The target, a DUF4327 domain-containing protein from Cyanophyceae, had this sequence: MSTGTLSTSQPTRYTIEVIREEARQLVEKGIISRKQPIYTLCQYIPAREWVCVECELEQCDYLLRDRIGDLLSHESWEND

The starting binder was an antibody Fv with these heavy and light variable domains: VH: EVTLKESGPALVKPTQTLTLTCTFSGFSLTRPKAEVGWIRQPPGKALEWLANIRGSDDKYYNPSLKNRLTISKDTSKNQVVLTMTNMDPVDTATYYCARAGFSGLGVWGQGTMVTVSS VL: DIQMTQSPSSLSASVGDRVTITCLASEDIWLLLAWYQQKPGKAPKLLIYAASKLLSGVPSRFSGSGSGTDYTLTISSLQPEDFATYYCQQIYSDLLTFGGGTKVEIK

Here is the predicted structure of the unmutated complex.
């Protein structure tokens, strides 16, 4: 019987929804909290991938000082 | 390309209200998280943050000046307006508006000098 | 509100010198600190964000470091165009406070 493992290294396009899911999992595991800045994610994402995460956050108008809770609370609505 | 430009009076008398307008292009406050701020600098002195506003209409003020400051926006005109009441000679400064981006205040206007004098 | 104490307020240096400027925050700002350069008559220019990340086009002689409450800007070999005033700013709080500035003058 194989044990479950985290998904293997596949090309992942970092959409805002992927970033939200990564953050949600870290919060659920108690590794980070909703009160911490979004930039805290930098500590848990490899440097080569973080560049893409920063680009996506910037395209969605997030600021470094926005909190993890702000990232997670935007899941259902977005107006341009 | 993002640009911002400050406009308003160069001279204000003590006790009067200052109204400054920041007109910008290259971005829009229709996006709820887009943000513009105001900063001032008295001649030869340090930068002082005044206020920020977001497209969502969330507003943040320097606590030491909160009772004197009002920030507002007109999204359709790409403008942000700062009002500061009861001006005093110590308020003489260059006033800047700037776009708050992911990395901080990445794009600044050229600034407008406001002198408060009788 | 978070106070930023920047030191020194001024310094004199020669071209080629290593220059160090410090900022102390009144509470943990979680690396959310920016550094600006300002030349006379000009608006400030953002150099560094997130304590250590250089903006595109900023020369590699500039570096930032620090964590918690203590942050440092270093210019490894001062150039003539680096004589300016430098400001730190915490970007952790919605109430964005600046340090008092450090004027770097030619000796």
């Amino acid at each position: 019987m194989s044990t479950g493992t985290l998904s293997t290294s596949q090309p992942t396009r970092y959409t805002i929804e992927v970033i939200r899911e990564e953050a949600r999992q870290l919060v659920e595991k108690g590794i980070i909290s909703r009160k911490q800045p979004i930039y805290t994610l930098c500590q848990y994402i490899p440097a080569r991938e973080w560049v893409c995460v920063e680009c996506e956050l910037e395209q969605c108008d997030y600021l470094l000082r926005d909190r993890i809770g702000d990232l997670l609370s935007h899941e259902s609505w977005e107006n341009d | 390309e993002v640009t911002l430009k400050e406009s308003g009076p160069a001279l204000v008398k003590p006790t009067q209200t200052l109204t400054l307008t920041c007109t910008f292009s290259g971005f829009s406050l229709t996006r709820p998280k887009a943000e513009v701020g105001w900063i001032r600098q008295p001649p030869g002195k340090a930068l002082e943050w005044l206020a920020n506003i977001r497209g969502s209409d969330d507003k943040y003020y320097n606590p030491s000046l909160k009772n004197r400051l009002t920030i507002s926006k007109d999204t359709s005109k790409n403008q942000v307006v700062l009002t500061m009441t009861n001006m005093d000679p110590v308020d003489t400064a260059t006033y800047y508006c700037a776009r708050a981006g992911f990395s901080g205040l990445g794009v600044w206007g050229q600034g407008t000098m406001v002198t408060v004098s009788s | 509100d978070i106070q930023m104490t920047q030191s020194p307020s001024s310094l004199s240096a020669s071209v080629g010198d290593r220059v160090t400027i410090t900022c102390l925050a009144s509470e943990d700002i979680w690396l959310l600190l920016a550094w600006y350069q300002q030349k006379p008559g000009k608006a400030p220019k953002l150099l560094i964000y997130a304590a250590s990340k250089l903006l595109s086009g900023v020369p590699s002689r500039f570096s930032g470091s620090g964590s918690g409450t203590d942050y440092t800007l270093t210019i490894s070999s001062l150039q003539p165009e680096d004589f300016a005033t430098y400001y730190c700013q915490q970007i952790y709080s919605d109430l964005l406070t600046f340090g008092g500035g450090t004027k770097v003058e030619i000796k």

The site combined helical target residues (Y39, T40, E54 and L57 to C60) with loop residues (Q36, P37 and D61 to R67), placing hydrophobic side chains among charges of both signs. In the starting design, heavy F102 lay against target E54, L57, E58 and L64, while the light chain covered target P37 and Y39. Heavy R31 and R54 formed salt bridges with target D61 and D66, respectively, and heavy E35 and light D94 paired with target R65.

Residues are numbered sequentially along each chain, not by an antibody convention. All structures and binding outcomes here were computed, not measured.

The first step was heavy T30N, in CDR-H1, where threonine had no lasting contact with the target. The mutation did not appreciably change predicted binding, and the starting design was kept. Asparagine made no stable contact either, suggesting that the choice between these small polar residues mattered little here.

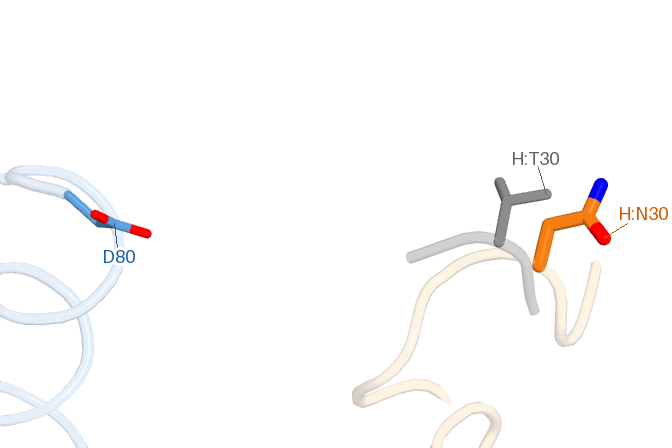
Heavy T30N near target D80, with the old side chain in gray, the new one in orange and the target in blue. Each close-up shows one of several predicted models, with close polar atoms joined by dashes; the text goes by what most predictions agree on, which may be fewer bonds.

Heavy T30H put an imidazole ring in place of the same unengaged threonine. Predicted binding stayed about level, so threonine remained. Histidine also found no steady partner. Light Y49 gained packing against target E54, and light L96 against target R65, but these changes elsewhere brought no evident benefit.

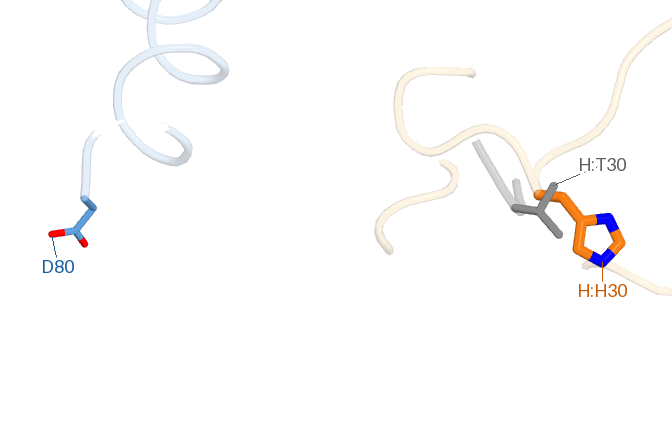
Heavy T30H, shown with target D80.

Light I91T replaced a CDR-L3 isoleucine that only grazed target L64 and R65. The substitution greatly enhanced predicted affinity, giving the best design so far. Threonine grazed the same residues, and light L31 lost its packing on target Y39, so the contacts did not explain the gain. A smaller, more polar side chain may have let the loop sit more comfortably.

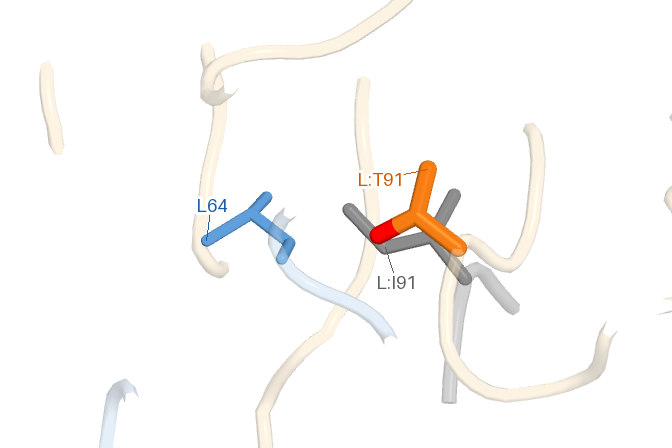
Light I91T beside target L64.

Heavy G104A added a methyl group to a CDR-H3 glycine with no consistent target contact. Checked in silico, it looked like a major downgrade and was dropped. The variant could not be placed reliably on the target. Glycine permits backbone angles and close approaches that alanine disfavors, so the loop's shape may have depended on it.

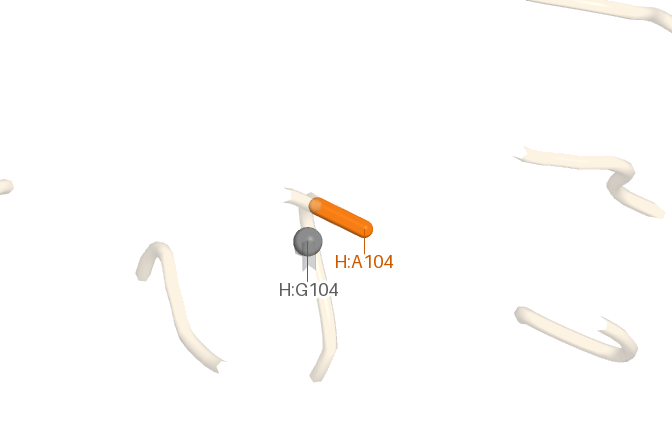
Heavy G104A, with no target residue near enough to draw.

Heavy R54E reversed a charge in CDR-H2, where arginine formed a salt bridge with target D66 but also lay near the positive target R65. The mutation badly hurt predicted binding, and arginine stayed. No dependable binding geometry emerged. Glutamate might have suited target R65, but losing the bridge and facing the acidic target D66 probably cost much more.

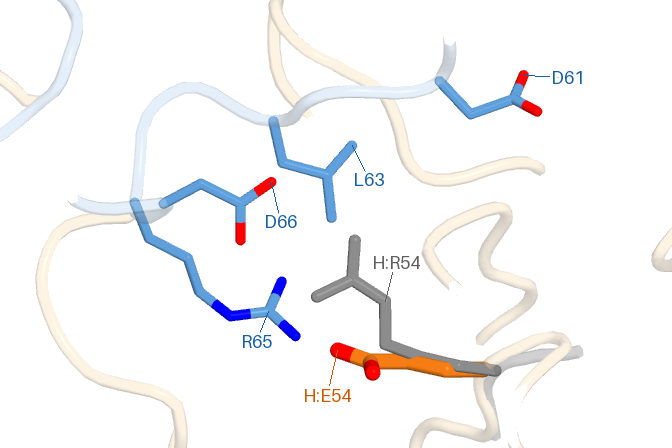
Heavy R54E laid onto the earlier design's pose, with target D61, L63, R65 and D66.

Light Y92F removed the hydroxyl from a CDR-L3 tyrosine that rested on target P37 and R67 and made a backbone hydrogen bond to the latter. Modelled binding stayed put, and the mutation was not adopted. Phenylalanine preserved all these contacts, which implied that the ring and backbone did the work at this position.

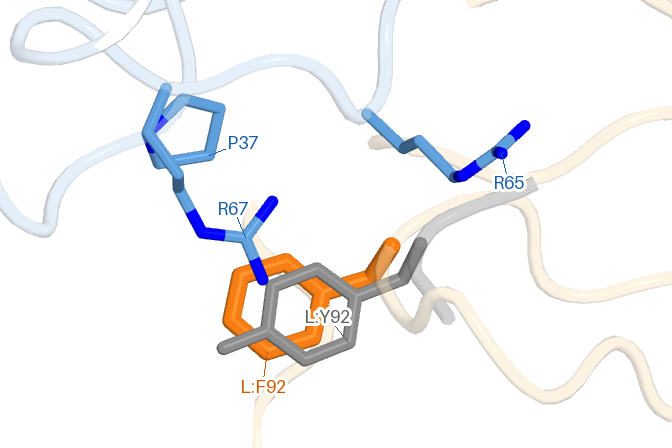
Light Y92F with target P37, R65 and R67.

Heavy S103W enlarged a CDR-H3 serine that scarcely reached target E58 and L64. The substitution enhanced predicted affinity and joined light I91T in the best design so far. Tryptophan lay against target E54 and E58 and formed a hydrogen bond to the former. An indole can cover the methylene groups of glutamate while donating a hydrogen bond to a carboxylate, a combination that probably suited this acidic helix.

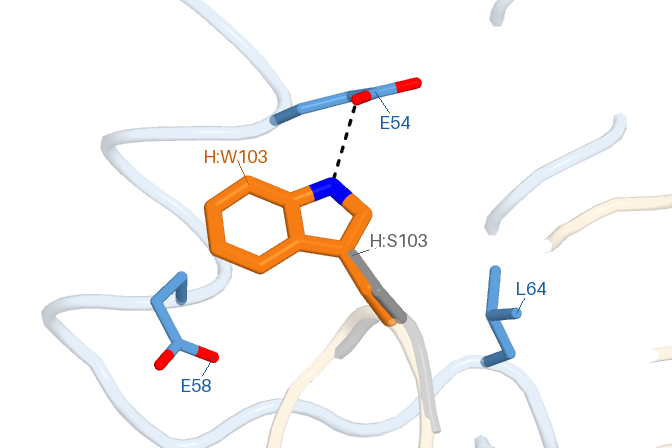
Heavy S103W with target E54, E58 and L64.

Heavy R99W introduced tryptophan at the start of CDR-H3, where arginine now formed a salt bridge with target D61. In the computation it was a severe downgrade, and it was discarded. Tryptophan merely brushed target E58. Despite some new packing elsewhere, heavy A100 lost contact with target L63, and heavy F102 and W103 lost their hydrogen bonds to target E58 and E54, respectively. The bulky ring seemed both to remove a charge pair and to disturb the loop.

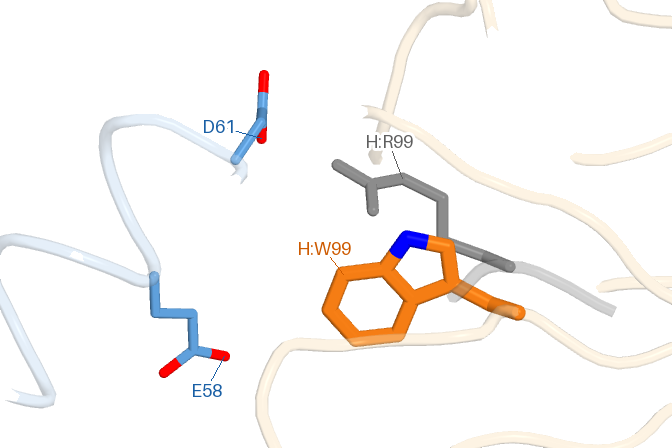
Heavy R99W with target E58 and D61.

Heavy F102V shortened a CDR-H3 residue nestled among target Y39, E54, L57, E58, Y62, L63 and L64, with backbone hydrogen bonds to target E58 and L64. The mutation sharply weakened predicted binding, so phenylalanine was retained. Valine kept the bond to target E58 but packed only against that residue and target L64, and the main-chain bond to the latter disappeared. A short, branched side chain apparently could not fill the space the ring had occupied.

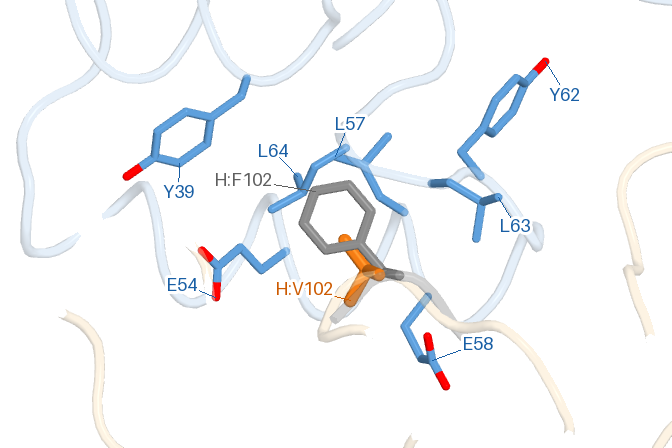
Heavy F102V among target Y39, E54, L57, E58, Y62, L63 and L64.

Heavy R31Q neutralized a CDR-H1 arginine that paired with target D61 and donated a hydrogen bond to the backbone of target Q59. Predicted binding fell steeply, and the variant was set aside. Glutamine lost both interactions and only skimmed target D61. A new salt bridge between heavy R99 and target E58 did not compensate, suggesting that heavy position 31 needed arginine's charge, its reach or both.

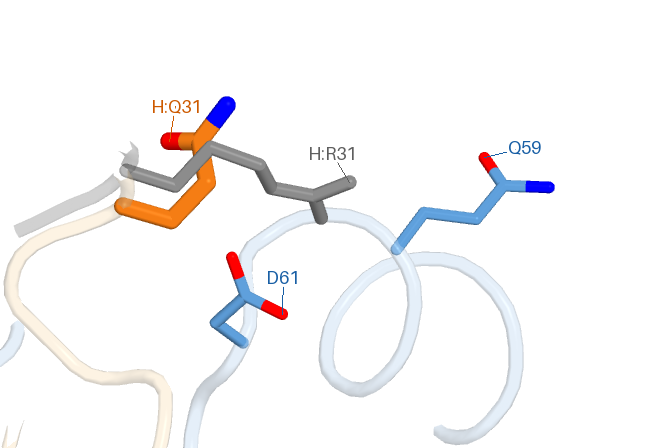
Heavy R31Q with target Q59 and D61.

Light Y49N altered a framework tyrosine that leaned on target E54 and L64 and hydrogen-bonded to the glutamate. The substitution reduced predicted affinity and was not kept. Asparagine retained only the contact with target L64. Heavy W103 also lost its bond to target E54 and its packing on target E58, although light K53 gained a salt bridge to target E54. The tyrosine probably served both to touch the target and to support the heavy-chain tryptophan.

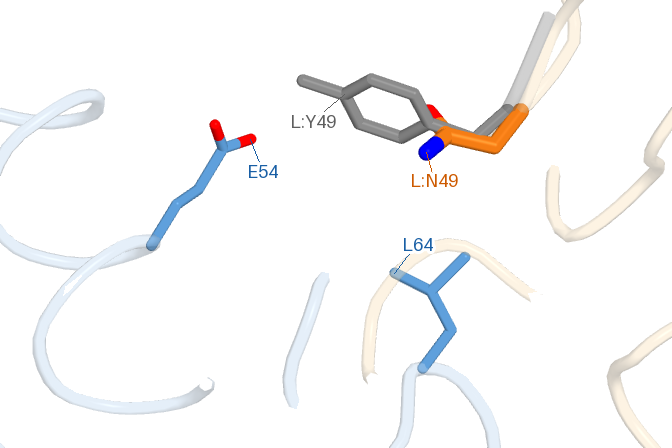
Light Y49N with target E54 and L64.

Heavy F102M returned to the phenylalanine that spanned target Y39, the helix around target L57 and the loop around target L64. Tested in silico, it looked like a downgrade, and the ring stayed. Methionine contacted target L57, E58 and L64 and kept the backbone bond to target E58, but not that to target L64. Light W30 also lost its packing on target Q36 and P37. The penalty was milder than with valine, plausibly because a longer side chain replaced more of the ring's surface.

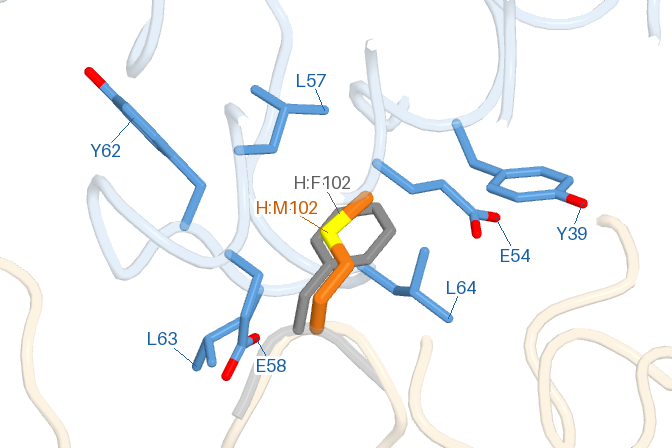
Heavy F102M among target Y39, E54, L57, E58, Y62, L63 and L64.

Light T91I restored the starting isoleucine, now with heavy W103 present. In this background, threonine's backbone formed a hydrogen bond with the backbone of target R65. The reversal hurt predicted binding, so threonine was carried forward. Isoleucine packed against target L64, but the backbone bond vanished, as did the contact between light W30 and target P37. Both directions of the exchange thus favored threonine, perhaps through the way it positioned the loop.

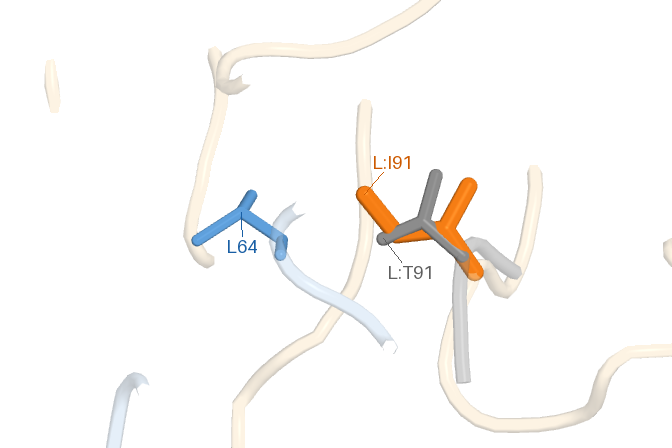
Light T91I beside target L64.

Heavy G101L gave a side chain to a CDR-H3 glycine in marginal contact with target E58, Y62 and L63. Predicted binding went up, and the mutation joined light I91T and heavy S103W in the best design so far. Leucine itself only brushed target E58 and L63, leaving no clear explanation in the contacts. It may have restricted a flexible loop to more useful shapes.

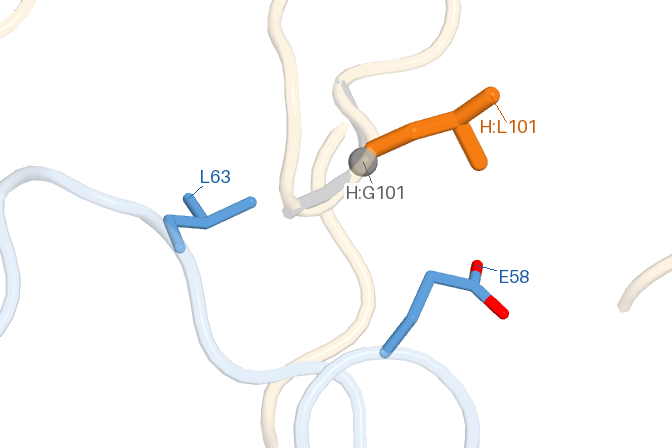
Heavy G101L with target E58 and L63.

Heavy K33P replaced a CDR-H1 lysine that lay along target D61 and Y62. The substitution greatly reduced predicted affinity and was rejected. Proline still touched both residues, but heavy R31 lost its hydrogen bond to the backbone of target Q59, and light T91 lost its bond to that of target R65. Proline's constrained backbone may have distorted the loop, and removing a positive charge near target D61 may have added to the cost.

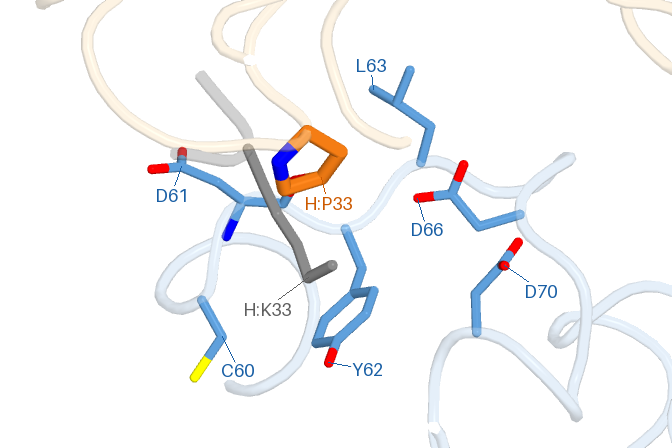
Heavy K33P with target C60, D61, Y62, L63, D66 and D70.

Light L31V trimmed a CDR-L1 leucine that by then had no persistent target contact. The computed comparison looked like a wash, and leucine remained. Valine did settle against target Y39, but that contact apparently added little, possibly because light L32 and A50 already covered the same tyrosine.

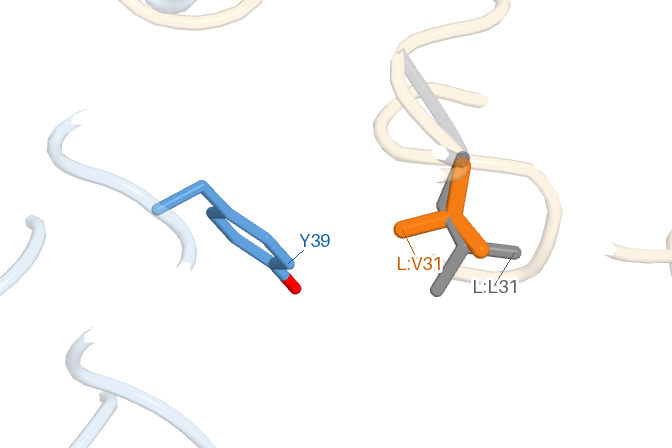
Light L31V beside target Y39.

Heavy W103L exchanged the CDR-H3 tryptophan, which at this stage rested on target E58, for a smaller aliphatic residue. The mutation hurt predicted binding, and tryptophan was kept. Leucine made only glancing contact with target E54, E58 and L64. Since tryptophan was favored even without its earlier hydrogen bond to target E54, its broad surface was probably an important advantage over both leucine and serine.

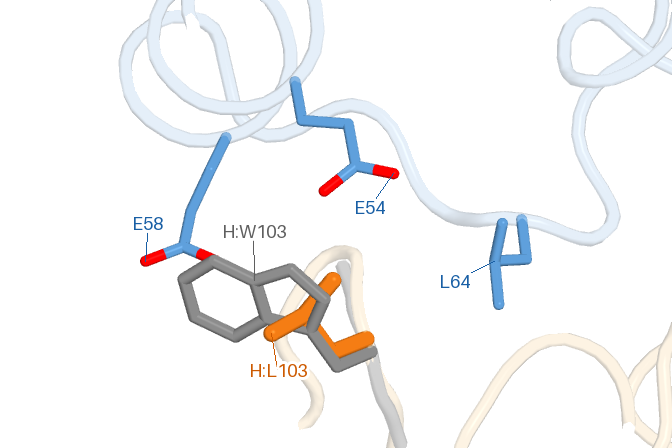
Heavy W103L with target E54, E58 and L64.

The best design overall combined heavy G101L/S103W with light I91T: VH: EVTLKESGPALVKPTQTLTLTCTFSGFSLTRPKAEVGWIRQPPGKALEWLANIRGSDDKYYNPSLKNRLTISKDTSKNQVVLTMTNMDPVDTATYYCARALFWGLGVWGQGTMVTVSS VL: DIQMTQSPSSLSASVGDRVTITCLASEDIWLLLAWYQQKPGKAPKLLIYAASKLLSGVPSRFSGSGSGTDYTLTISSLQPEDFATYYCQQTYSDLLTFGGGTKVEIK

It was predicted to bind far better than the starting design, and its interface was modelled with confidence.

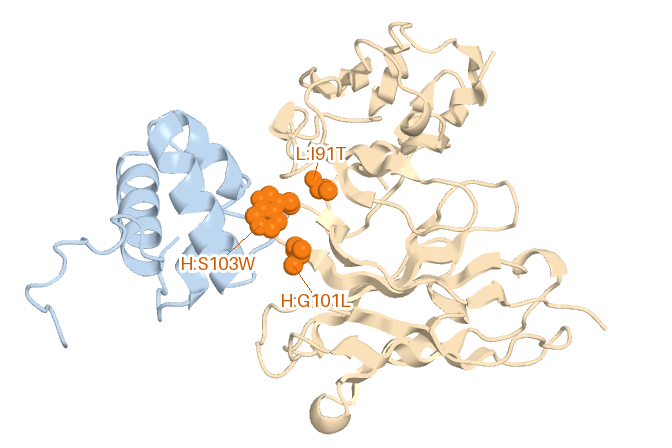
The whole final complex, with the target in pale blue, the binder in pale orange and the side chains that differ from the start as orange spheres.

Taken together, the predictions favored aromatic side chains against the target surface formed by E54, L57, E58 and L64: phenylalanine at heavy 102, tryptophan at heavy 103 and tyrosine at light 49. Beside this cluster, they favored arginine at heavy 31 and 99, facing target D61, and at heavy 54, facing target D66. Heavy E35 and light D94 supplied the opposite charge for target R65, and light W30 and L32 covered target P37, although none of these was varied.

The predictions also preferred threonine at light 91, leucine at heavy 101 and glycine at heavy 104, probably for their effects on loop shape. Heavy 30, light 31 and light 92 tolerated the replacements tried. The changes to avoid, according to the models, were shrinking the central aromatic residues, removing or reversing the positive charges facing the target's aspartates, and introducing proline at heavy 33 or alanine at heavy 104.